Q: The target is a CheY-like chemotaxis protein from the Rhizobium/Agrobacterium group.

Target sequence: MQQNTHEKPIVVLIVEDDALIRMDVADYISRPDITTLEAANADEALQILSERSDVDVIFTDVNMPGSMDGLQLAERVRELQSEIGIIIASGMVRVARSTLPSNAVFYEKPYDLEEVSASIRKLAHAA

Starting nanobody, numbered sequentially: DVQLVESGGGLVQPGGSLRLSCAASESIISKGAMAWYRQGPGEQRELVAVITLGGKINYADSVKGRFTISRDNAKNMVYLLMSNLRPEDTAVYYCNRSEYGPWGQGTQVTVSS

The two are predicted to dock like this:
């Protein structure tokens, strides 16, 4: 079993418009080996991605105000960088799996942050 | 839907203390961050204190050292202990898990000299 062969911390971009939820997720998943970045909307997230090449995983909420929602952001990210892991969180009861980008992991709210943390590690090391 | 009910407000003299309580209709308080907000007359609602799922606590600068947030997961309650109250702490206080609501009725705190 290969354990963490990454020489640098896993970098996770958290995209969430609710500041309290964003803070909670960032606090919970932050580890000595996991660095978190935060964006309040898709435009901020895309700007961060244009400025950095080291983002390993994106965690995004679906329902966000702005130019695009989290599903649209996830599609955009997959088009731009096929290697970035994608985790999508939604309060919607019905989410068609055919609308998810390839290799995206989906969580229905309320989600278990321990499970999210495990998914982050798995997605970051799947390459 | 989860309902959050705030209580414990009242009229108090400067320097006094109050303990606010936040009760949830479901065992939701142990599932994520909880926060207290307040809205004074003619002001925007502001974040006062946060306790994250992991137990990290943050306070607004204006209340640091005077207010204490705590959580009792077994009773499904969040508390705000307010000490050394000042007239500028006069506001309706709300607890919530999201800055976008839904908001309860809140509990009025009035600090009157």
């Amino acid at each position: 079993m290969q354990q963490n062969t990454h020489e640098k911390p896993i970098v996770v971009l958290i995209v969430e418009d609710d500041a309290l939820i964003r803070m909670d997720v960032a606090d919970y998943i932050s580890r000595p080996d996991i660095t978190t970045l935060e964006a309040a909307n898709a435009d901020e997230a895309l700007q961060i991605l244009s400025e950095r090449s080291d983002v390993d995983v994106i965690f995004t909420d679906v329902n966000m105000p702005g130019s695009m929602d989290g599903l649209q952001l996830a599609e955009r990210v997959r088009e731009l960088q096929s290697e970035i892991g994608i985790i999508i969180a939604s309060g919607m009861v019905r989410v068609a799996r055919s609308t998810l980008p390839s290799n995206a992991v989906f969580y229905e709210k309320p989600y278990d942050l321990e499970e999210v943390s495990a998914s982050i590690r798995k997605l970051a090391h799947a390459a | 839907d989860v309902q959050l009910v705030e209580s414990g407000g009242g009229l108090v003299q400067p320097g006094g203390s109050l303990r606010l309580s936040c009760a949830a209709s479901e065992s939701i308080i142990s599932k994520g961050a909880m926060a207290w907000y307040r809205q004074g007359p003619g002001e925007q609602r502001e974040l006062v204190a946060v306790i994250t799922l992991g137990g990290k606590i943050n306070y607004a600068d204006s209340v640091k050292g005077r207010f204490t947030i705590s959580r009792d997961n077994a009773k499904n309650m969040v508390y705000l202990l307010m000490s050394n109250l000042r007239p500028e702490d006069t506001a309706v206080y709300y607890c919530n898990r999201s800055e976008y609501g839904p908001w309860g009725q809140g509990t009025q705190v009035t600090v009157s000299s």

A: Every structure and binding outcome discussed here is computed, not measured.

Q: What happens with A to E at position 35 and S to R at position 98? The nanobody's A35 rests against target L20, and its S98 hydrogen-bonds to target D18.

A: The pair is predicted to be harmful, and the starting design remains the current lead. No reliable binding pose emerges. A charge beside greasy L20 may be costly, though either change could be responsible.

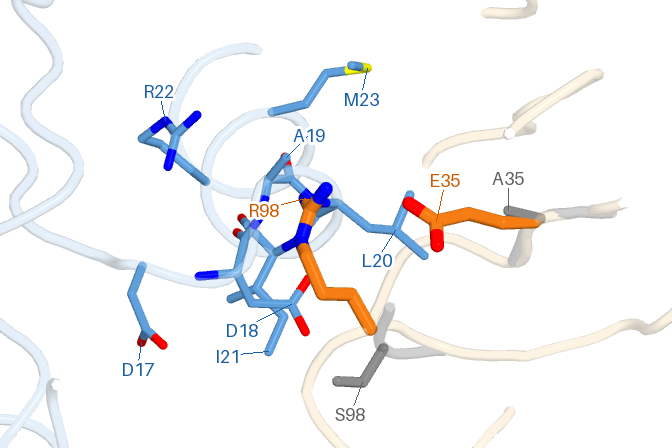
S98R and A35E overlaid on the earlier pose near target D18 and L20, with old side chains gray, new ones orange and target residues blue. Here and below, any dashes link polar atoms that lie close in one sampled model; the discussion ignores those that don't recur across predictions.

Q: What about G to D at position 32, A to P at 33 and E to R at 99? G32 grazes target D24, A33 contacts target L20 and D24, and E99 hydrogen-bonds to target D18 and A19.

A: This variant comes out behind in the prediction, with its placement uncertain. Proline lacks a backbone NH, so it might break A33's backbone hydrogen bond to D24, but the three effects cannot be separated.

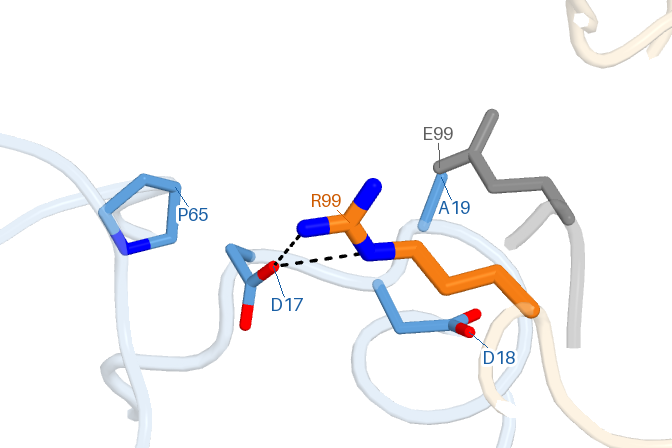
E99R with target D17, D18, A19 and P65.

Q: And T to H at position 52 with Y to W at 100? T52 touches target D24 and hydrogen-bonds to target D27, while Y100 lies against target D17 and D18.

A: It is inferior by the score and has no dependable pose. Both replacements are bulkier, and either might crowd these aspartates.

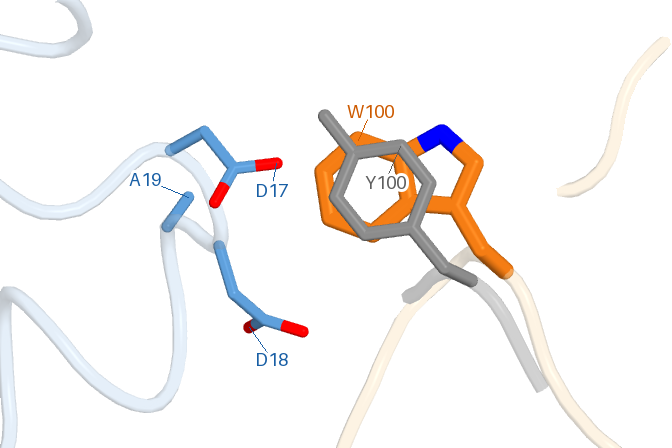
Y100W overlaid on the earlier pose, with target D17, D18 and A19.

Q: How do G to L at position 54 and N to I at 58 fare? The old residues only brush target D27 and M23, respectively.

A: They come out far ahead in the prediction and give the new lead. L54 now lies against target Y28, while I58 still only skims M23. Covering an aromatic ring with leucine plausibly helps, although neither change is isolated.

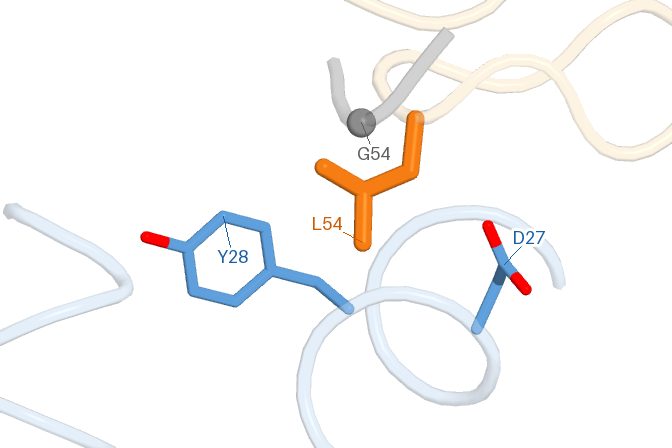
G54L with target D27 and Y28.

Q: What if L54, which contacts target Y28, takes the change L to F at position 54?

A: That is predicted to be harmful, so leucine stays. F54 still reaches Y28, but the nanobody's L53 loses that contact, and its A33 no longer rests on target D24. The rigid ring may displace its neighbors.

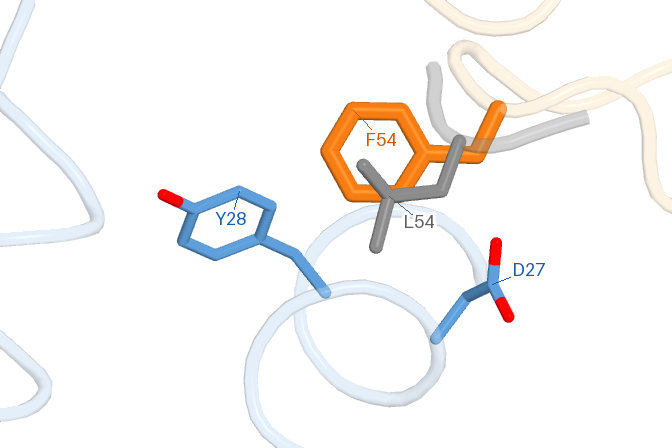
L54F with target D27 and Y28.

Q: What about T to N at position 52 and E to T at 99? T52 hydrogen-bonds to target D27, and E99 sits near target D18 while bonding to the backbone of target A19.

A: The variant is far inferior by the score, with no trustworthy pose. Losing those bonds may outweigh any relief from removing a negative charge near D18.

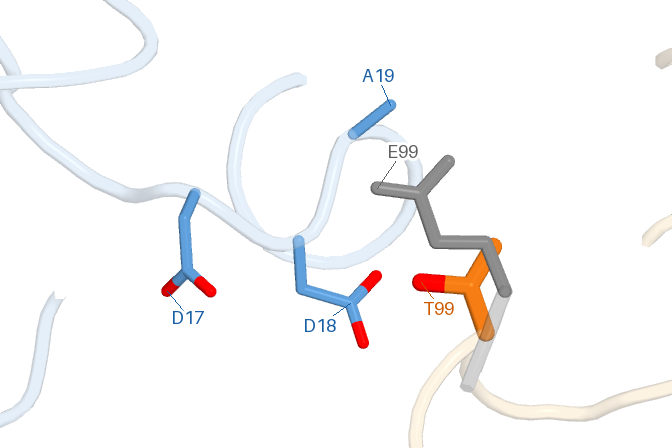
E99T overlaid on the earlier pose, with target D17, D18 and A19.

Q: Consider I to L at position 57 and Y to K at 100. I57 has no consistent target contact, while Y100 hydrogen-bonds to target D17 and touches target D18.

A: Together they are predicted to be helpful, and both enter the current lead. K100 forms a salt bridge with D17 and still touches D18, whereas L57 stays off the target. A positive charge on this acidic loop is the likelier explanation, though it is not tested alone.

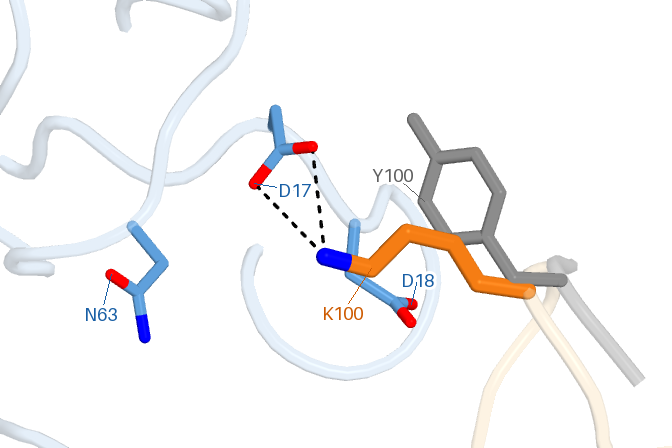
Y100K with target D17, D18 and N63.

Q: A35 rests on target L20. What does A to G at position 35 do?

A: It is superior by the score and is carried forward. G35 hardly reaches L20, but the nanobody's framework residue L47 now meets it, and T52 regains contact with target D24, while E99 loses its packing against target A19. Removing the methyl group may let the surfaces settle together differently.

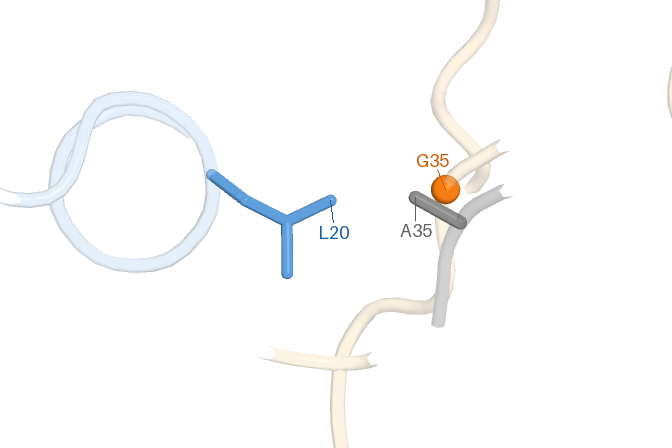
A35G with target L20.

Q: How about A to F at position 33, K to I at 56 and N to D at 96? A33 contacts target L20 and D24, K56 leans on target D27, and N96 grazes L20.

A: These come out far behind in the prediction, without a credible pose. Bulk at 33 could clash, and the other two changes make the nanobody more negative against an acidic surface.

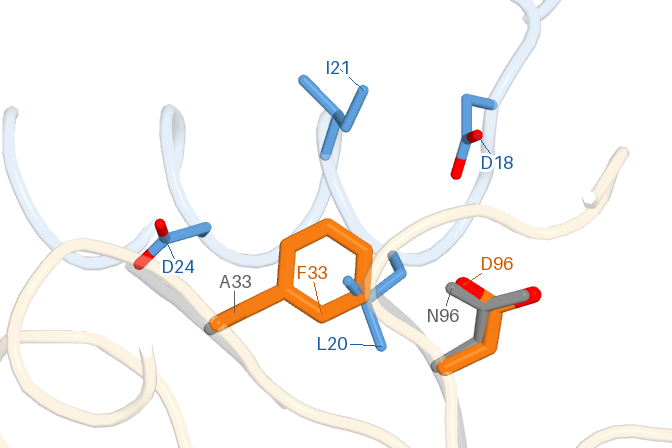
A33F and N96D overlaid on the earlier pose, with target D18, L20, I21 and D24.

Q: And A to T at position 33 with I to V at 58? A33 touches target L20 and makes a backbone bond to target D24, and I58 now rests against target M23.

A: The combination is predicted to be very harmful. T33 still touches both residues and hydrogen-bonds to D24, and V58 still meets M23. L54 gains contact with target D27, while T52 loses D24. These modest shifts don't explain so large a drop.

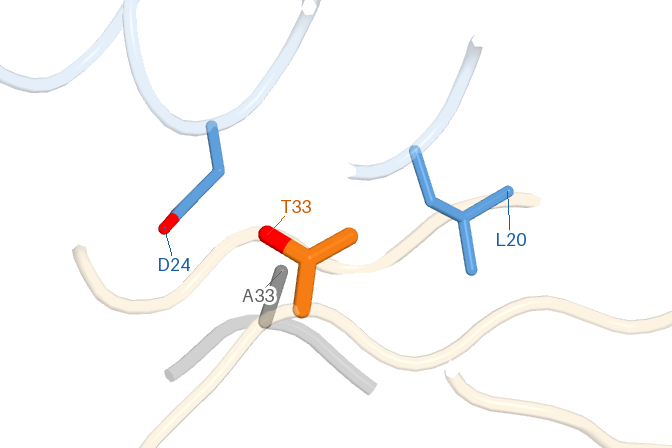
A33T with target L20 and D24.

Q: What follows from G to L at position 32, T to G at 52 and E to H at 99? G32 skims target D24, T52 hydrogen-bonds to target D27, and E99's backbone bonds to target D18.

A: By the score this is far inferior, and the pose is unresolved. Glycine cannot supply T52's hydroxyl, which is one possible cause among three.

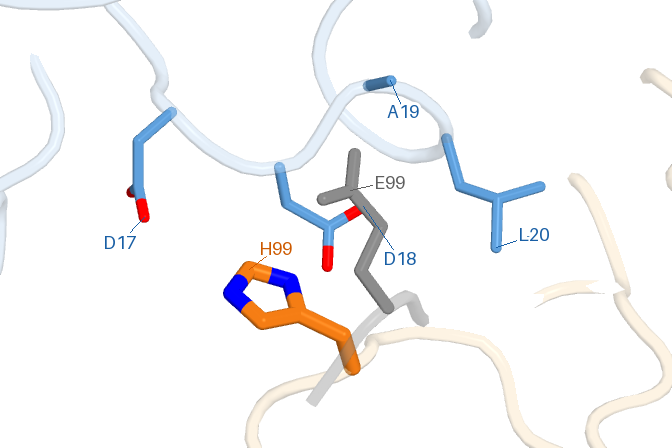
E99H with target D17, D18, A19 and L20.

Q: What about I to V at position 58 alone, where I58 contacts target M23?

A: It comes out behind in the prediction. Valine keeps the contact but, being one carbon smaller, probably covers the methionine less well. The drop is milder than with T33 included, suggesting that threonine carries its own cost.

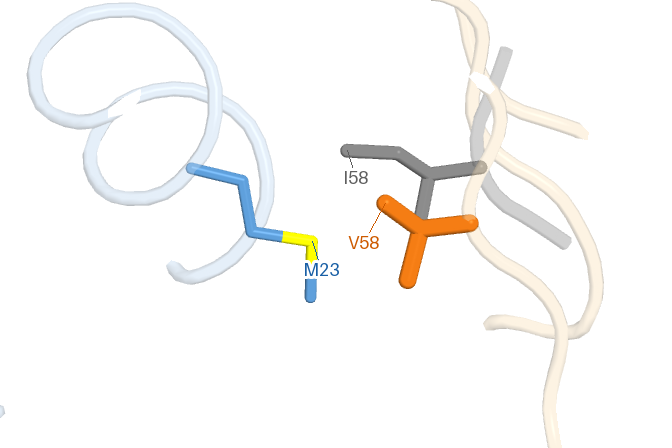
I58V with target M23.

Q: Take G to D at position 35 and I to G at 58. G35 lies just within reach of target L20, and I58 sits against target M23.

A: That is predicted to be strongly harmful, and no convincing pose appears. One change puts a charge by L20 and the other strips the side chain from beside M23, so both hydrophobic contacts may suffer.

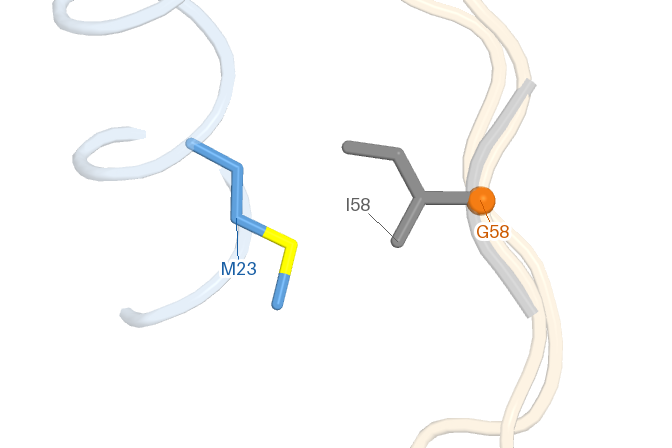
I58G overlaid on the earlier pose, with target M23.

Q: How do G to S at position 32 and L to I at 54 compare? G32 brushes target D24, and L54 lies on target Y28.

A: They are predicted to be harmless but bring no gain, so the current lead stands. I54 touches both Y28 and target D27, while S32 makes no lasting contact. The nanobody's A33 loses its contact with target L20 and its backbone bond to D24, so gains and losses may cancel.

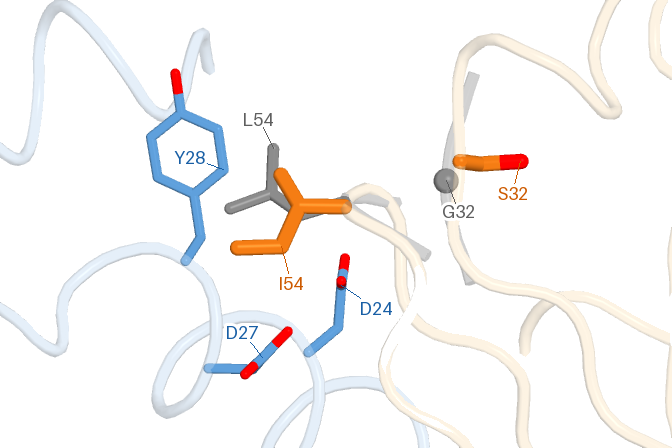
L54I and G32S with target D24, D27 and Y28.

Q: What about G to D at position 35 with S to N at 98? G35 grazes target L20, and S98 hydrogen-bonds to target D18.

A: The variant falls far behind in the prediction and cannot be placed reliably. Every variant with an acid at 35 loses ground, consistent with L20 disfavoring nearby charge, but each also carries another change.

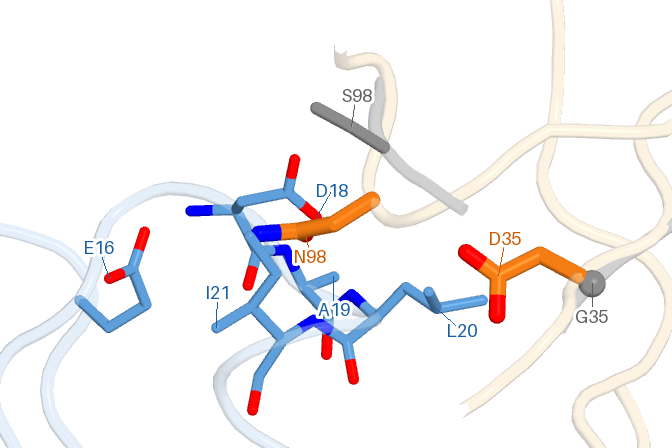
S98N and G35D overlaid on the earlier pose, with target D18, A19 and L20.

Q: V50 sits against target L20. What does V to R at position 50 do?

A: This single change is predicted to be very harmful and leaves no well-defined pose. Although the target has many acids nearby, a long, charged side chain probably fits poorly at this hydrophobic spot.

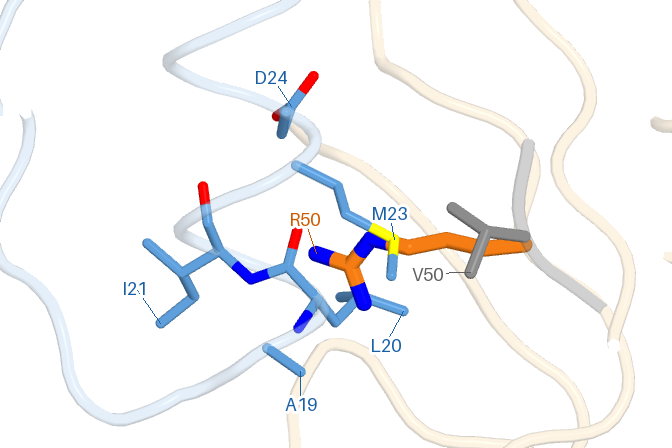
V50R overlaid on the earlier pose, with target L20, M23 and D24.

Q: And L to Q at position 54, where L54 contacts target Y28?

A: The two come out about level in the prediction, and leucine is retained. Q54 keeps the Y28 contact and adds a hydrogen bond to the backbone of target D27, perhaps compensating for its lower hydrophobicity.

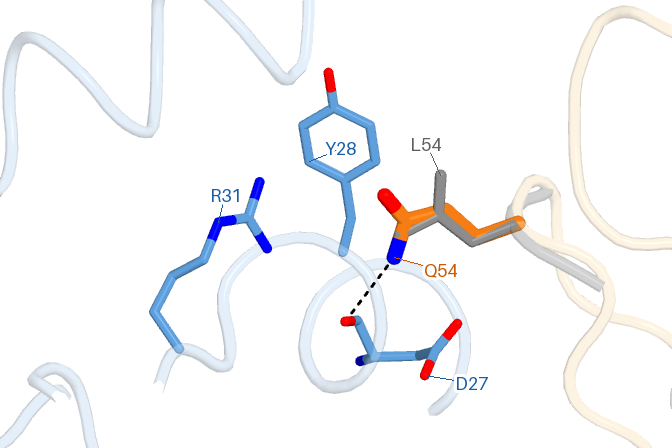
L54Q with target D27, Y28 and R31.

Q: What about G to A at position 32, L to R at 53 and R to Q at 97? G32 skims target D24, L53 touches target Y28 and bonds to D24 through its backbone, and R97 grazes target L20 and I21.

A: This variant is superior by the score and becomes the current lead. R53 keeps the backbone bond, adds a salt bridge to D24, and lies against Y28 and target L113. A32 and Q97 remain marginal contacts. Arginine's charged tip and long stem seem suited to this mixed surface, though the gain belongs to the three changes together.

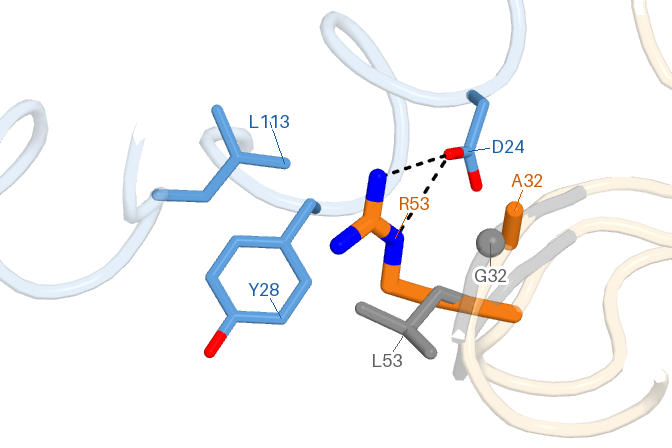
L53R and G32A with target D24, Y28 and L113.

Q: Which design is best overall?

A: That last variant, which comes out far ahead of the start in the prediction and has a confidently modelled interface. It carries A32, G35, R53, L54, L57, I58, Q97 and K100.

Final sequence: DVQLVESGGGLVQPGGSLRLSCAASESIISKAAMGWYRQGPGEQRELVAVITRLGKLIYADSVKGRFTISRDNAKNMVYLLMSNLRPEDTAVYYCNQSEKGPWGQGTQVTVSS

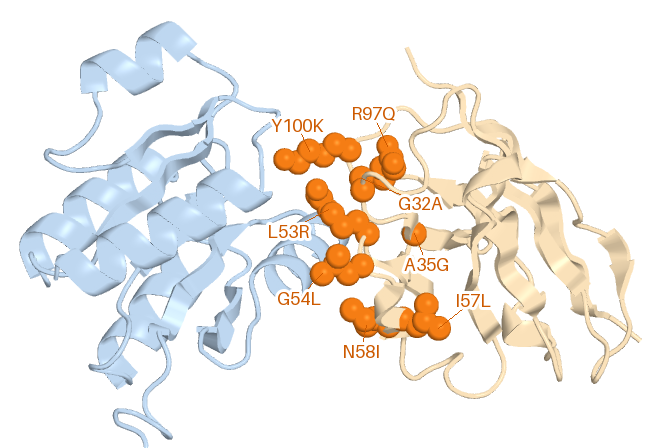
The final complex, with the target pale blue, the nanobody pale orange and side chains that differ from the start as orange spheres.

Q: What does this target want from a binder?

A: The predictions favor nonpolar cover for the target's helical L20 and M23, supplied by the nanobody's A33, L47, V50 and I58, with glycine leaving room at 35. Beside target Y28, position 54 suits a medium-sized side chain such as leucine or glutamine.

For the surrounding acids, they favor well-placed positive charges and hydrogen bonds: R53 to target D24, K100 to target D17, T52 to target D27 and S98 to target D18. The backbones of A33 and E99 also bond to D24 and D18, and K56 lies against D27. Much of this evidence comes from combined changes.

The clearest things to avoid are arginine at 50, phenylalanine at 54 and a smaller residue at 58. With less certainty, the predictions also discourage acids at 35, anything larger than alanine at 33, and replacing T52, S98 or E99.